# Substitutions in a nanobody against alpha-ribazole phosphatase

The target was alpha-ribazole phosphatase from Bacteroidota: MEIYLVRHTETVCEKGICYGQADVQIKPNYLSIFESIKNQIPKGAIVYSSSLKRCTILANYISSENYKTDSRLMEMNFGDWELKKWNDISLETMNPWMQDFVNVSVPNGESFIQLHKRVVSFLNDLKQSNSSNPVVIITHAGVIRSVLCQIYNLPLQDAFQYKVDFGEVKKIKL

The starting nanobody, numbered sequentially rather than by an antibody scheme, was: QVQLVESGGGLVQPGRSLRLSCAASGYKLHAYNLAWYRQAPGKQRELVASIFIYEFGFYADSVKGRFTISRDNGKNTVYLQMNSLKPEDTAVYYCNVGSRDYWGQGTQVTVSS

Predicted structure:
């Protein structure tokens, strides 16, 4: 099964703002970037998207409203840290998570292993669909890193070895 | 064989500056959170500064505004710029890769008039 992983385009959030499941918008003037992304994916692909608006706007453009949303494709829930400046979060609160982001949850949020479990659940369902068509997944950096760790058998603590840029398209096989 | 090697320590007068370096071999630093710790004689090791994978630095209150953590991924090196040094900054300084619990042997910083 051919899969195209797509990260949403750049958001309106200022540099240094923490966001995961907060439903932030993308920067204006996205049409040329969307067209470039559309040209990188095969015609007739089945389109899945995170339910967050920064992803569904791209999904709608690519698929002409013919896409499916799945909440398992949402970014990490950063809980109490959502929409705060990273530099405003105390070192005391931040450090346990910085030492072990895989197993330590953000306060009232997720850990990376919790995100990984819901992403693997989605991949298992996708595998069982046994689609002959290419699949496009429009999602977020954390989810893409989780998928790549699963596919290439990389430990989750090493997930940031995968660079994932805004608007980037990665082709993989499932 | 992963090695972390700290350097740049020394004896300096109060108010002066030092830049510590931590070079890694056998391991790529760019994908991990990095930290500097220090330990003064008879005291517990304390966190001084951390740099998050996304280049955001975090600092203990005692060093905010004076110390800056940074990294150069091309040189596989993390730095600690220490300005306006005080006698209480005297310690052995260690770099650390938190998620892997890797530590260097340390570099001595002595601030004395």
């Amino acid at each position: 099964m051919e899969i195209y992983l797509v990260r949403h385009t750049e958001t309106v959030c200022e540099k240094g703002i923490c966001y995961g499941q907060a439903d932030v918008q993308i920067k204006p003037n996205y049409l040329s970037i969307f067209e470039s992304i559309k040209n990188q994916i095969p015609k007739g692909a089945i389109v899945y998207s995170s339910s967050l608006k920064r992803c569904t706007i791209l999904a709608n453009y690519i698929s002409s409203e013919n896409y499916k949303t799945d909440s398992r494709l949402m970014e990490m829930n950063f809980g109490d840290w959502e929409l705060k400046k990273w530099n405003d979060i105390s070192l005391e609160t931040m450090n346990p998570w910085m030492q072990d982001f895989v197993n330590v949850s953000v306060p009232n949020g997720e850990s990376f292993i919790q995100l990984h479990k819901r992403v693997v659940s989605f991949l298992n369902d996708l595998k069982q669909s046994n689609s002959s068509n290419p699949v496009v997944i429009i999602t977020h950096a954390g989810v893409i890193r989780s998928v790549l760790c699963q596919i290439y058998n990389l430990p989750l603590q090493d997930a940031f070895q995968y660079k994932v840029d805004f608007g980037e398209v990665k082709k993989i096989k499932l | 064989q992963v090695q972390l090697v700290e350097s740049g320590g020394g004896l300096v007068q109060p108010g002066r500056s030092l830049r510590l370096s931590c070079a890694a071999s056998g391991y790529k630093l760019h994908a991990y959170n990095l930290a500097w710790y220090r330990q003064a004689p008879g005291k517990q090791r304390e966190l001084v500064a951390s740099i998050f994978i996304y280049e955001f630095g975090f600092y203990a209150d005692s060093v905010k505004g004076r110390f800056t953590i940074s990294r150069d991924n091309g040189k596989n090196t993390v730095y600690l710029q220490m300005n306006s040094l005080k006698p209480e900054d005297t310690a052995v300084y260690y770099c650390n890769v938190g998620s892997r619990d890797y530590w260097g042997q340390g570099t001595q910083v002595t601030v004395s008039s």

All structures and binding outcomes here were computational predictions, not laboratory measurements.

## CDR2 and CDR3 around target Met98 and Asp158

The first candidate combined Phe52Asn in CDR2 with Arg100Tyr in CDR3. The phenylalanine had rested against target Trp86, Trp97 and Met98, while the arginine formed a salt bridge with target Asp158. Set against the starting design, this variant was a stronger predicted binder and became the parent. Binder Asn52 kept only the methionine contact, while Tyr100 lay against target Gln157 and Asp158 and hydrogen-bonded to the latter. The ring may have compensated for the lost salt bridge, but neither substitution was tested alone.

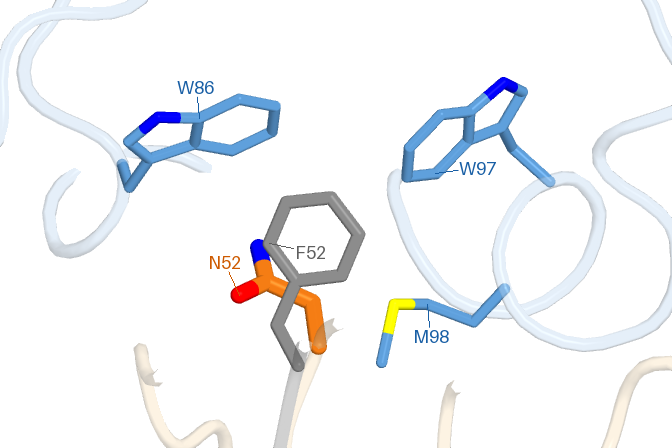
Phe52Asn, with the old side chain in gray, the new in orange, and target Trp86, Trp97 and Met98 in blue. Dashes in these pictures mark polar contacts in a single prediction; some don't hold up in repeat predictions, and the text doesn't count them.

Ser99Ile changed a CDR3 serine that had touched target Gln157. Relative to the parent, it strengthened the modelled association and was kept. The isoleucine reached target Asp100 and Phe101 as well as Gln157, and its backbone hydrogen-bonded to that of target Gln99. A larger, nonpolar side chain probably covered this partly aromatic patch better.

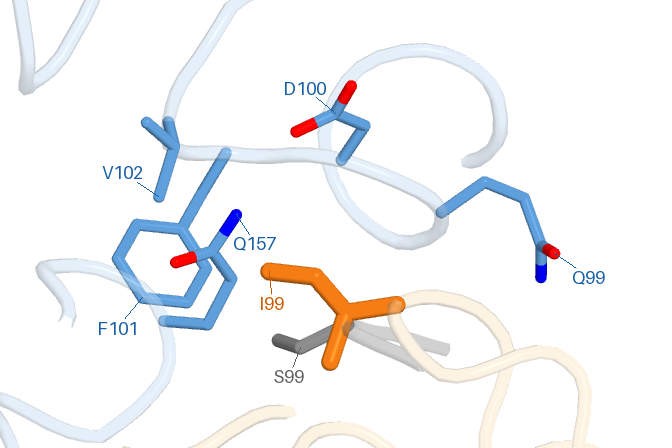
Ser99Ile beside target Gln99, Asp100, Phe101, Val102 and Gln157.

His30Ser and Gly98Pro came next. The CDR1 histidine had no lasting target contact, and the CDR3 glycine only grazed target Gln99. Predicted binding was stronger than the parent's, so both were carried forward. Binder Ser30 stayed uninvolved and Pro98 settled against target Gln99, although the backbone hydrogen bond from binder Ile99 disappeared. Proline may have added contact while stiffening the loop, though its share of the gain was not isolated.

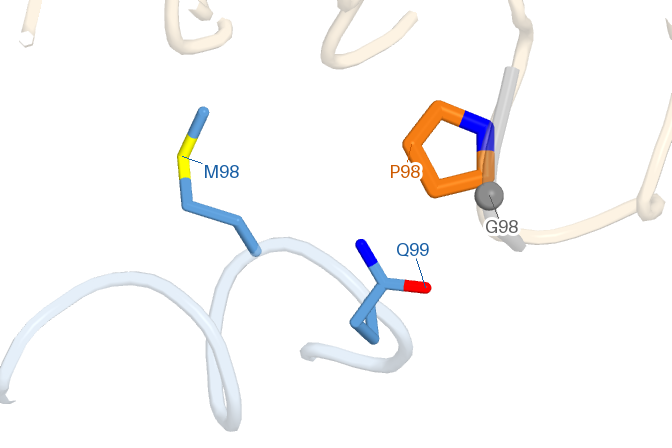
Gly98Pro with target Met98 and Gln99.

Tyr100Glu replaced the ring that lay along target Gln157 and hydrogen-bonded to target Asp158. This candidate was predicted to perform far worse than the parent and was dropped. The glutamate gave up those contacts and sat close to the aspartate, suggesting that repulsion between negative charges compounded the lost packing.

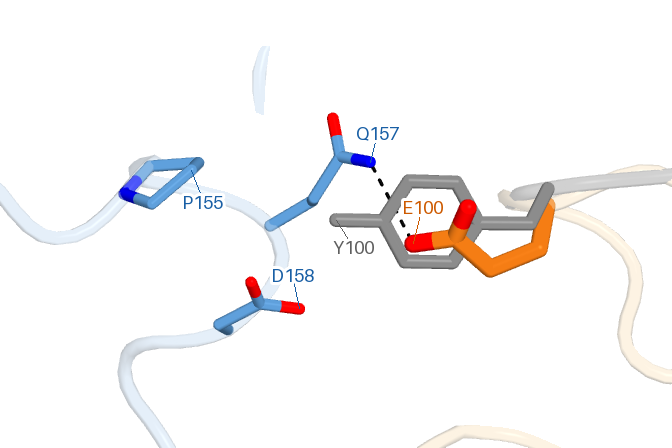
Tyr100Glu with target Pro155, Gln157 and Asp158.

Leu34Met, at a CDR1 position without steady target contact, was paired with Pro98Lys, at the proline resting on target Gln99. The prediction classed the pair as affinity-reducing, and the parent stayed. The lysine hydrogen-bonded to target Asn95 and Gln99 and leaned on target Met98, but binder Tyr32 lost its packing against target Asp158. The added bonds may not have repaid a looser loop, or the methionine may have disturbed the nanobody's core.

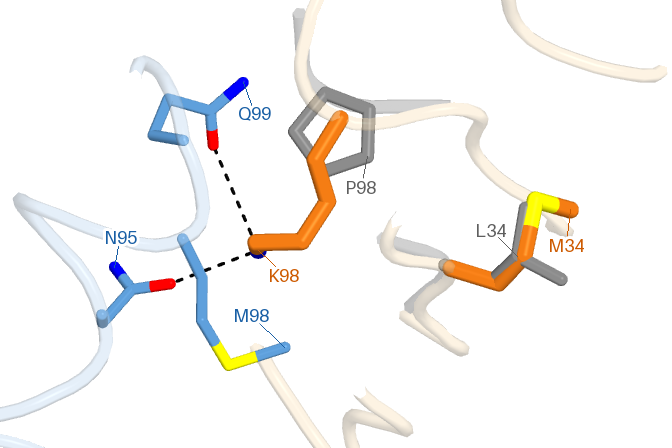
Pro98Lys and Leu34Met, with target Asn95, Met98 and Gln99.

## CDR1 and the surface around target Phe160

Tyr32Lys came with Tyr59Trp. Binder Tyr32, in CDR1, had hydrogen-bonded to target Asp158 and Gln161, whereas Tyr59, in CDR2, merely brushed target Leu91. The pair impaired predicted binding and was discarded. The tryptophan remained marginal, and the lysine hardly reached the aspartate despite its complementary charge. Binder Ala31 also lost contact with target Gln161. Losing the hydrogen bonds of binder Tyr32 seemed the likeliest cause.

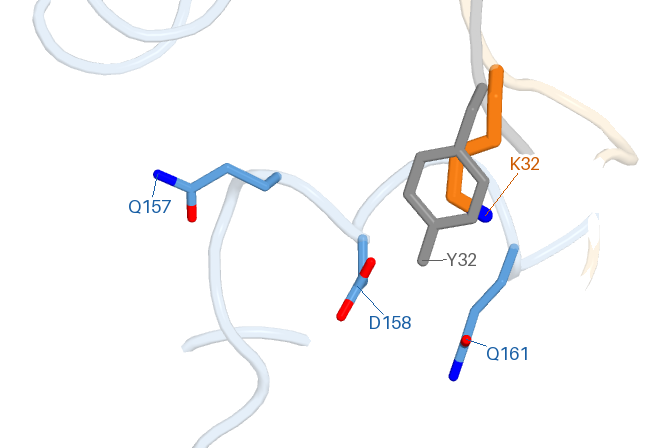
Tyr32Lys with target Gln157, Asp158 and Gln161.

Ile53Tyr and Ile99Gln replaced a CDR2 isoleucine lying on target Phe160 and the CDR3 isoleucine covering target Asp100, Phe101 and Gln157. Set against the parent, this was a far weaker predicted binder and was not kept. The tyrosine touched target Phe101 and Phe160, but the new glutamine only skimmed target Met98 and Gln99. Lost nonpolar packing in CDR3 was a plausible cause, though extra bulk in CDR2 could also have contributed.

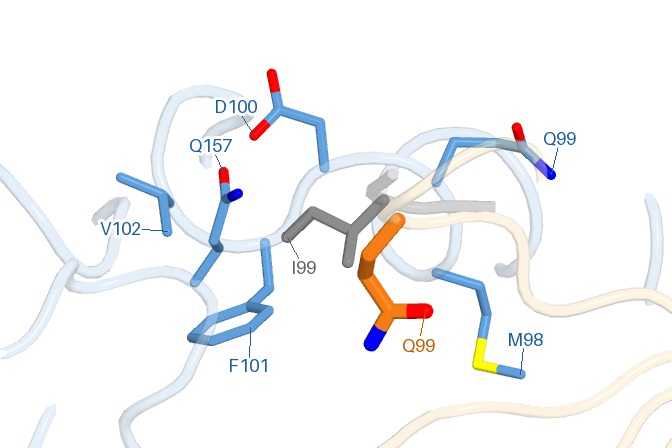
Binder Ile99Gln with target Met98, Gln99, Asp100, Phe101, Val102 and Gln157.

## The CDR2 and CDR3 flanks

Phe56Tyr added a hydroxyl to a CDR2 ring that sat against target Gly16 and Trp86. It left the modelled association about where it was, so the parent was retained. The tyrosine preserved both contacts and hydrogen-bonded to the glycine's backbone. That bond may only have repaid the cost of taking the polar groups out of water.

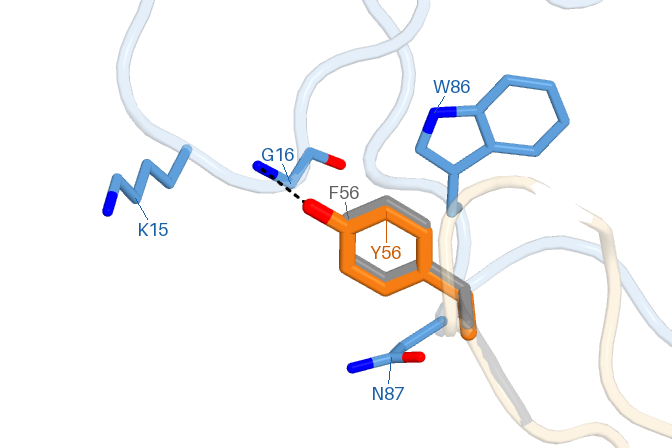
Phe56Tyr with target Lys15, Gly16, Trp86 and Asn87.

Asp101Asn removed a negative charge from a CDR3 position with no persistent target contact. Predicted binding was on par with that of the parent, which stayed in place. The asparagine found no partner either, consistent with a side chain outside the interface.

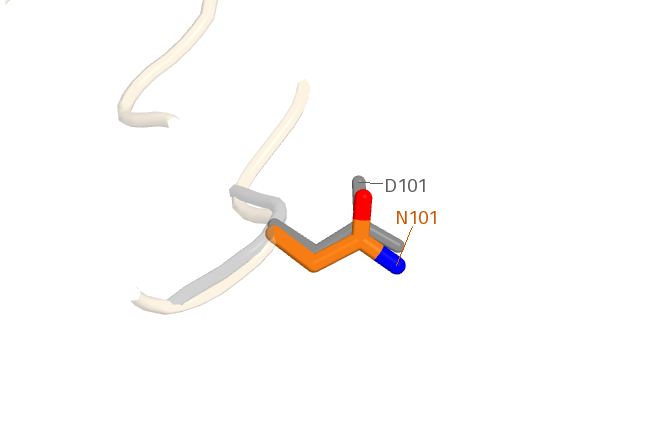
Asp101Asn, with no target residue near enough to be drawn.

Ser50Arg and Tyr100Gln were tried together. The CDR2 serine had lightly touched target Leu91 and Met98, and the tyrosine had engaged target Gln157 and Asp158. The candidate performed far worse than the parent in the prediction and was dropped. It could not be placed reliably on the target, so its contacts were unknown. A long, charged arginine may have fitted poorly beside nonpolar residues, and the tyrosine ring may have been missed.

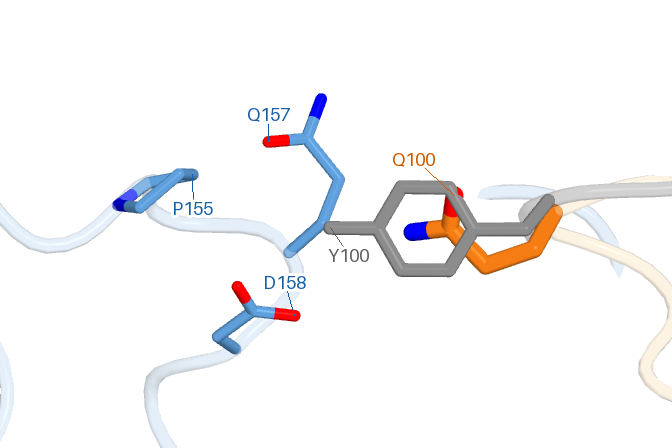
Tyr100Gln, with the variant laid onto the parent's pose, beside target Pro155, Gln157 and Asp158.

Ile53Trp and Gly57Arg both enlarged CDR2 residues, the isoleucine on target Phe160 and a glycine just within reach of target Asn87. The pair was computed to be strongly affinity-reducing and was set aside. The tryptophan touched target Trp97, Phe101 and Phe160, while the arginine stayed peripheral. Binder Phe58 lost target Trp86 and picked up target Met98. Either the large ring or the loss of glycine's backbone freedom may have shifted the loop.

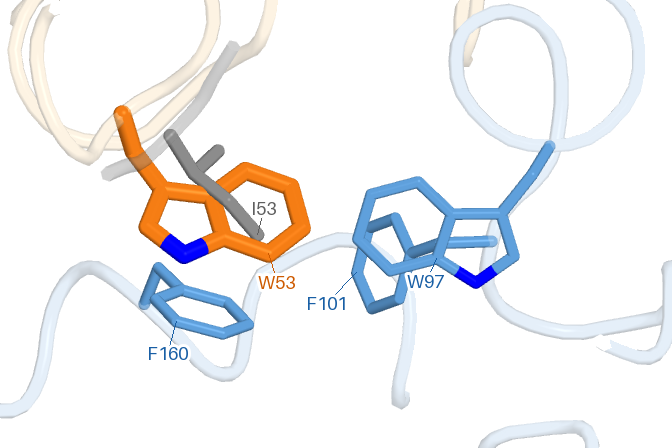
Ile53Trp with target Trp97, Phe101 and Phe160.

## CDR1 and the neighboring loops

The next candidate carried Tyr27Val, Tyr32Phe, Asn52Ala and Tyr100His. Binder Tyr27 had grazed target Asp158, Tyr32 had hydrogen-bonded to target Asp158 and Gln161, Asn52 had touched target Met98, and Tyr100 had lain along target Gln157 and Asp158. Together the substitutions severely impaired predicted binding, and none was kept. The valine made no steady contact and the alanine still met the methionine. The phenylalanine lost the hydrogen bonds, while the histidine kept its bond to the aspartate but not the packing. A weakened grip around target Asp158 was the likely explanation, without any one substitution being singled out.

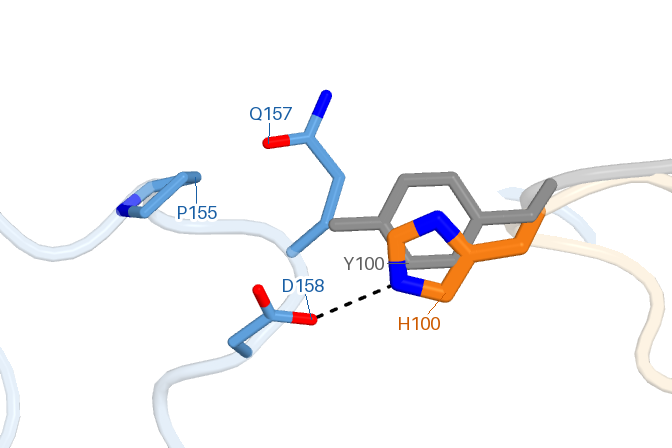
Tyr100His with target Pro155, Gln157 and Asp158.

Lys28Glu and Leu29Val in CDR1 were combined with Glu55Gly and Phe56Tyr in CDR2. Of the old residues, only the phenylalanine had steady contacts, with target Gly16 and Trp86. Set against the parent, this variant was a stronger predicted binder, and all its substitutions were carried forward. Binder Tyr56 again hydrogen-bonded to the backbone of target Gly16, and binder Ser50 and Phe58 closed onto target Met98. The other new residues made no steady contacts. Since Phe56Tyr alone had been neutral, the gain probably needed at least one of them, perhaps through loop shape, but the contacts did not reveal which.

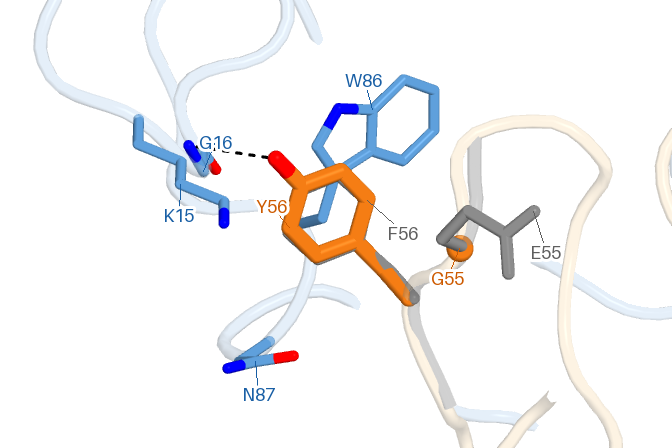
Phe56Tyr and Glu55Gly, with target Lys15, Gly16, Trp86 and Asn87.

Tyr32Ser shortened the side chain bonded to target Asp158 and Gln161, while Ile51Phe enlarged a CDR2 residue that skimmed target Met98. Relative to the parent, the pair weakened the modelled association and was discarded. The serine had no steady contact and the phenylalanine remained marginal. Binder Ala31 lost target Phe160, and binder Tyr100 traded packing on target Asp158 for a hydrogen bond to the backbone of target Gln157. Serine was probably too short to put its hydroxyl where tyrosine's had been.

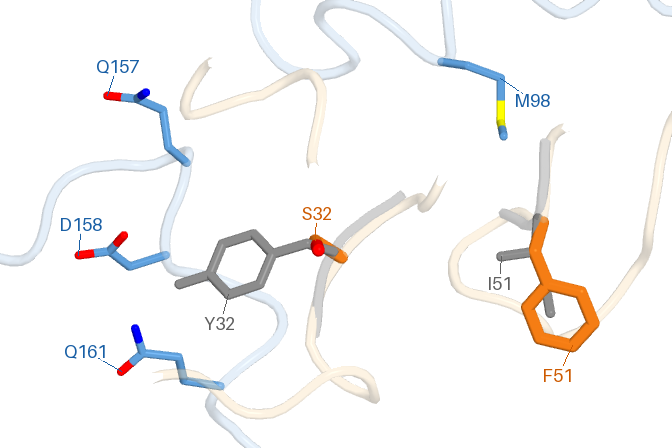
Tyr32Ser and Ile51Phe, with target Met98, Gln157, Asp158 and Gln161.

Asp101Asn was then tried on the updated parent, where the aspartate still lacked a target partner. Predicted binding was again on par with the parent's, and the substitution was not adopted. The asparagine stayed out of contact. A salt bridge appeared between binder Glu28 and target Lys163, with no evident benefit.

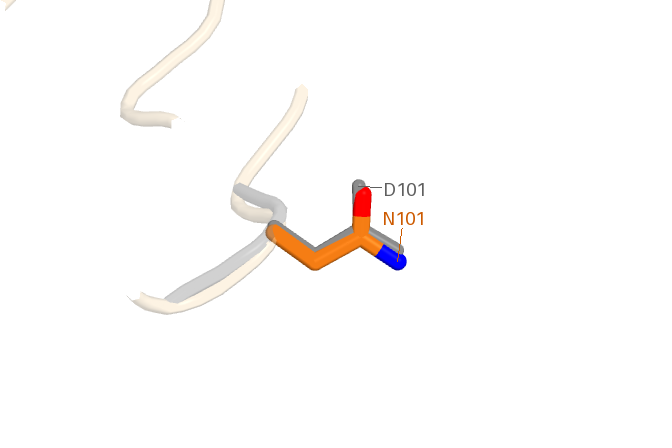
Asp101Asn, with no target residue close enough to show.

## The interface as a whole

The best design came from the Lys28Glu, Leu29Val, Glu55Gly and Phe56Tyr candidate, which also inherited His30Ser, Phe52Asn, Gly98Pro, Ser99Ile and Arg100Tyr. It was predicted to bind far better than the starting nanobody, with a confidently modelled interface.

Its sequence was: QVQLVESGGGLVQPGRSLRLSCAASGYEVSAYNLAWYRQAPGKQRELVASINIYGYGFYADSVKGRFTISRDNGKNTVYLQMNSLKPEDTAVYYCNVPIYDYWGQGTQVTVSS

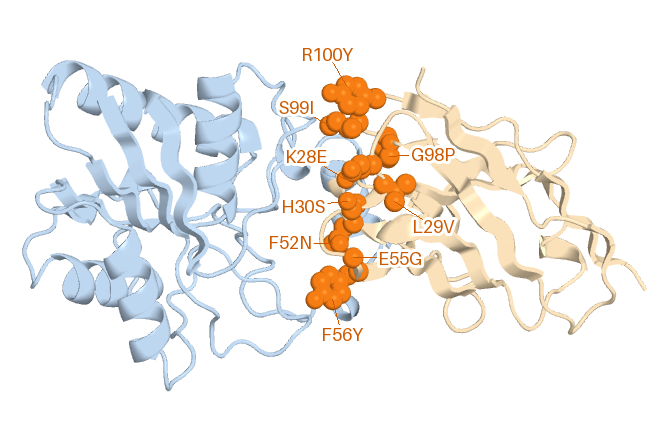
The final complex, with the target in pale blue, the binder in pale orange, and side chains that differ from the start as orange spheres.

The predictions favored tyrosines at binder positions 32 and 100, each combining ring packing with a hydrogen bond to target Asp158. They also favored isoleucine at binder position 99, against target Phe101, the only gain traced to a single substitution. Proline at binder position 98 was supported less directly.

In CDR2, the favored design kept Ile53 against target Phe160 and aromatic rings at positions 54, 56 and 58 around target Trp86, with phenylalanine and tyrosine about equal at 56. Compact binder residues Asn33, Ser50 and Asn52 surrounded target Met98, and framework Leu47 covered target Leu91 and Asn95. Several of these positions were never varied, so their roles rested on modelled contacts alone.

The predictions argued most clearly against an acidic residue at binder position 100. Candidates that replaced binder Tyr32, put a large ring at 53, glutamine at 99, or a positive charge at 50, 57 or 98 also fared worse, though each carried more than one substitution. Extra hydrogen bonds did not reliably help, and the predictions preferred designs that preserved the packing around target Phe101 and Asp158.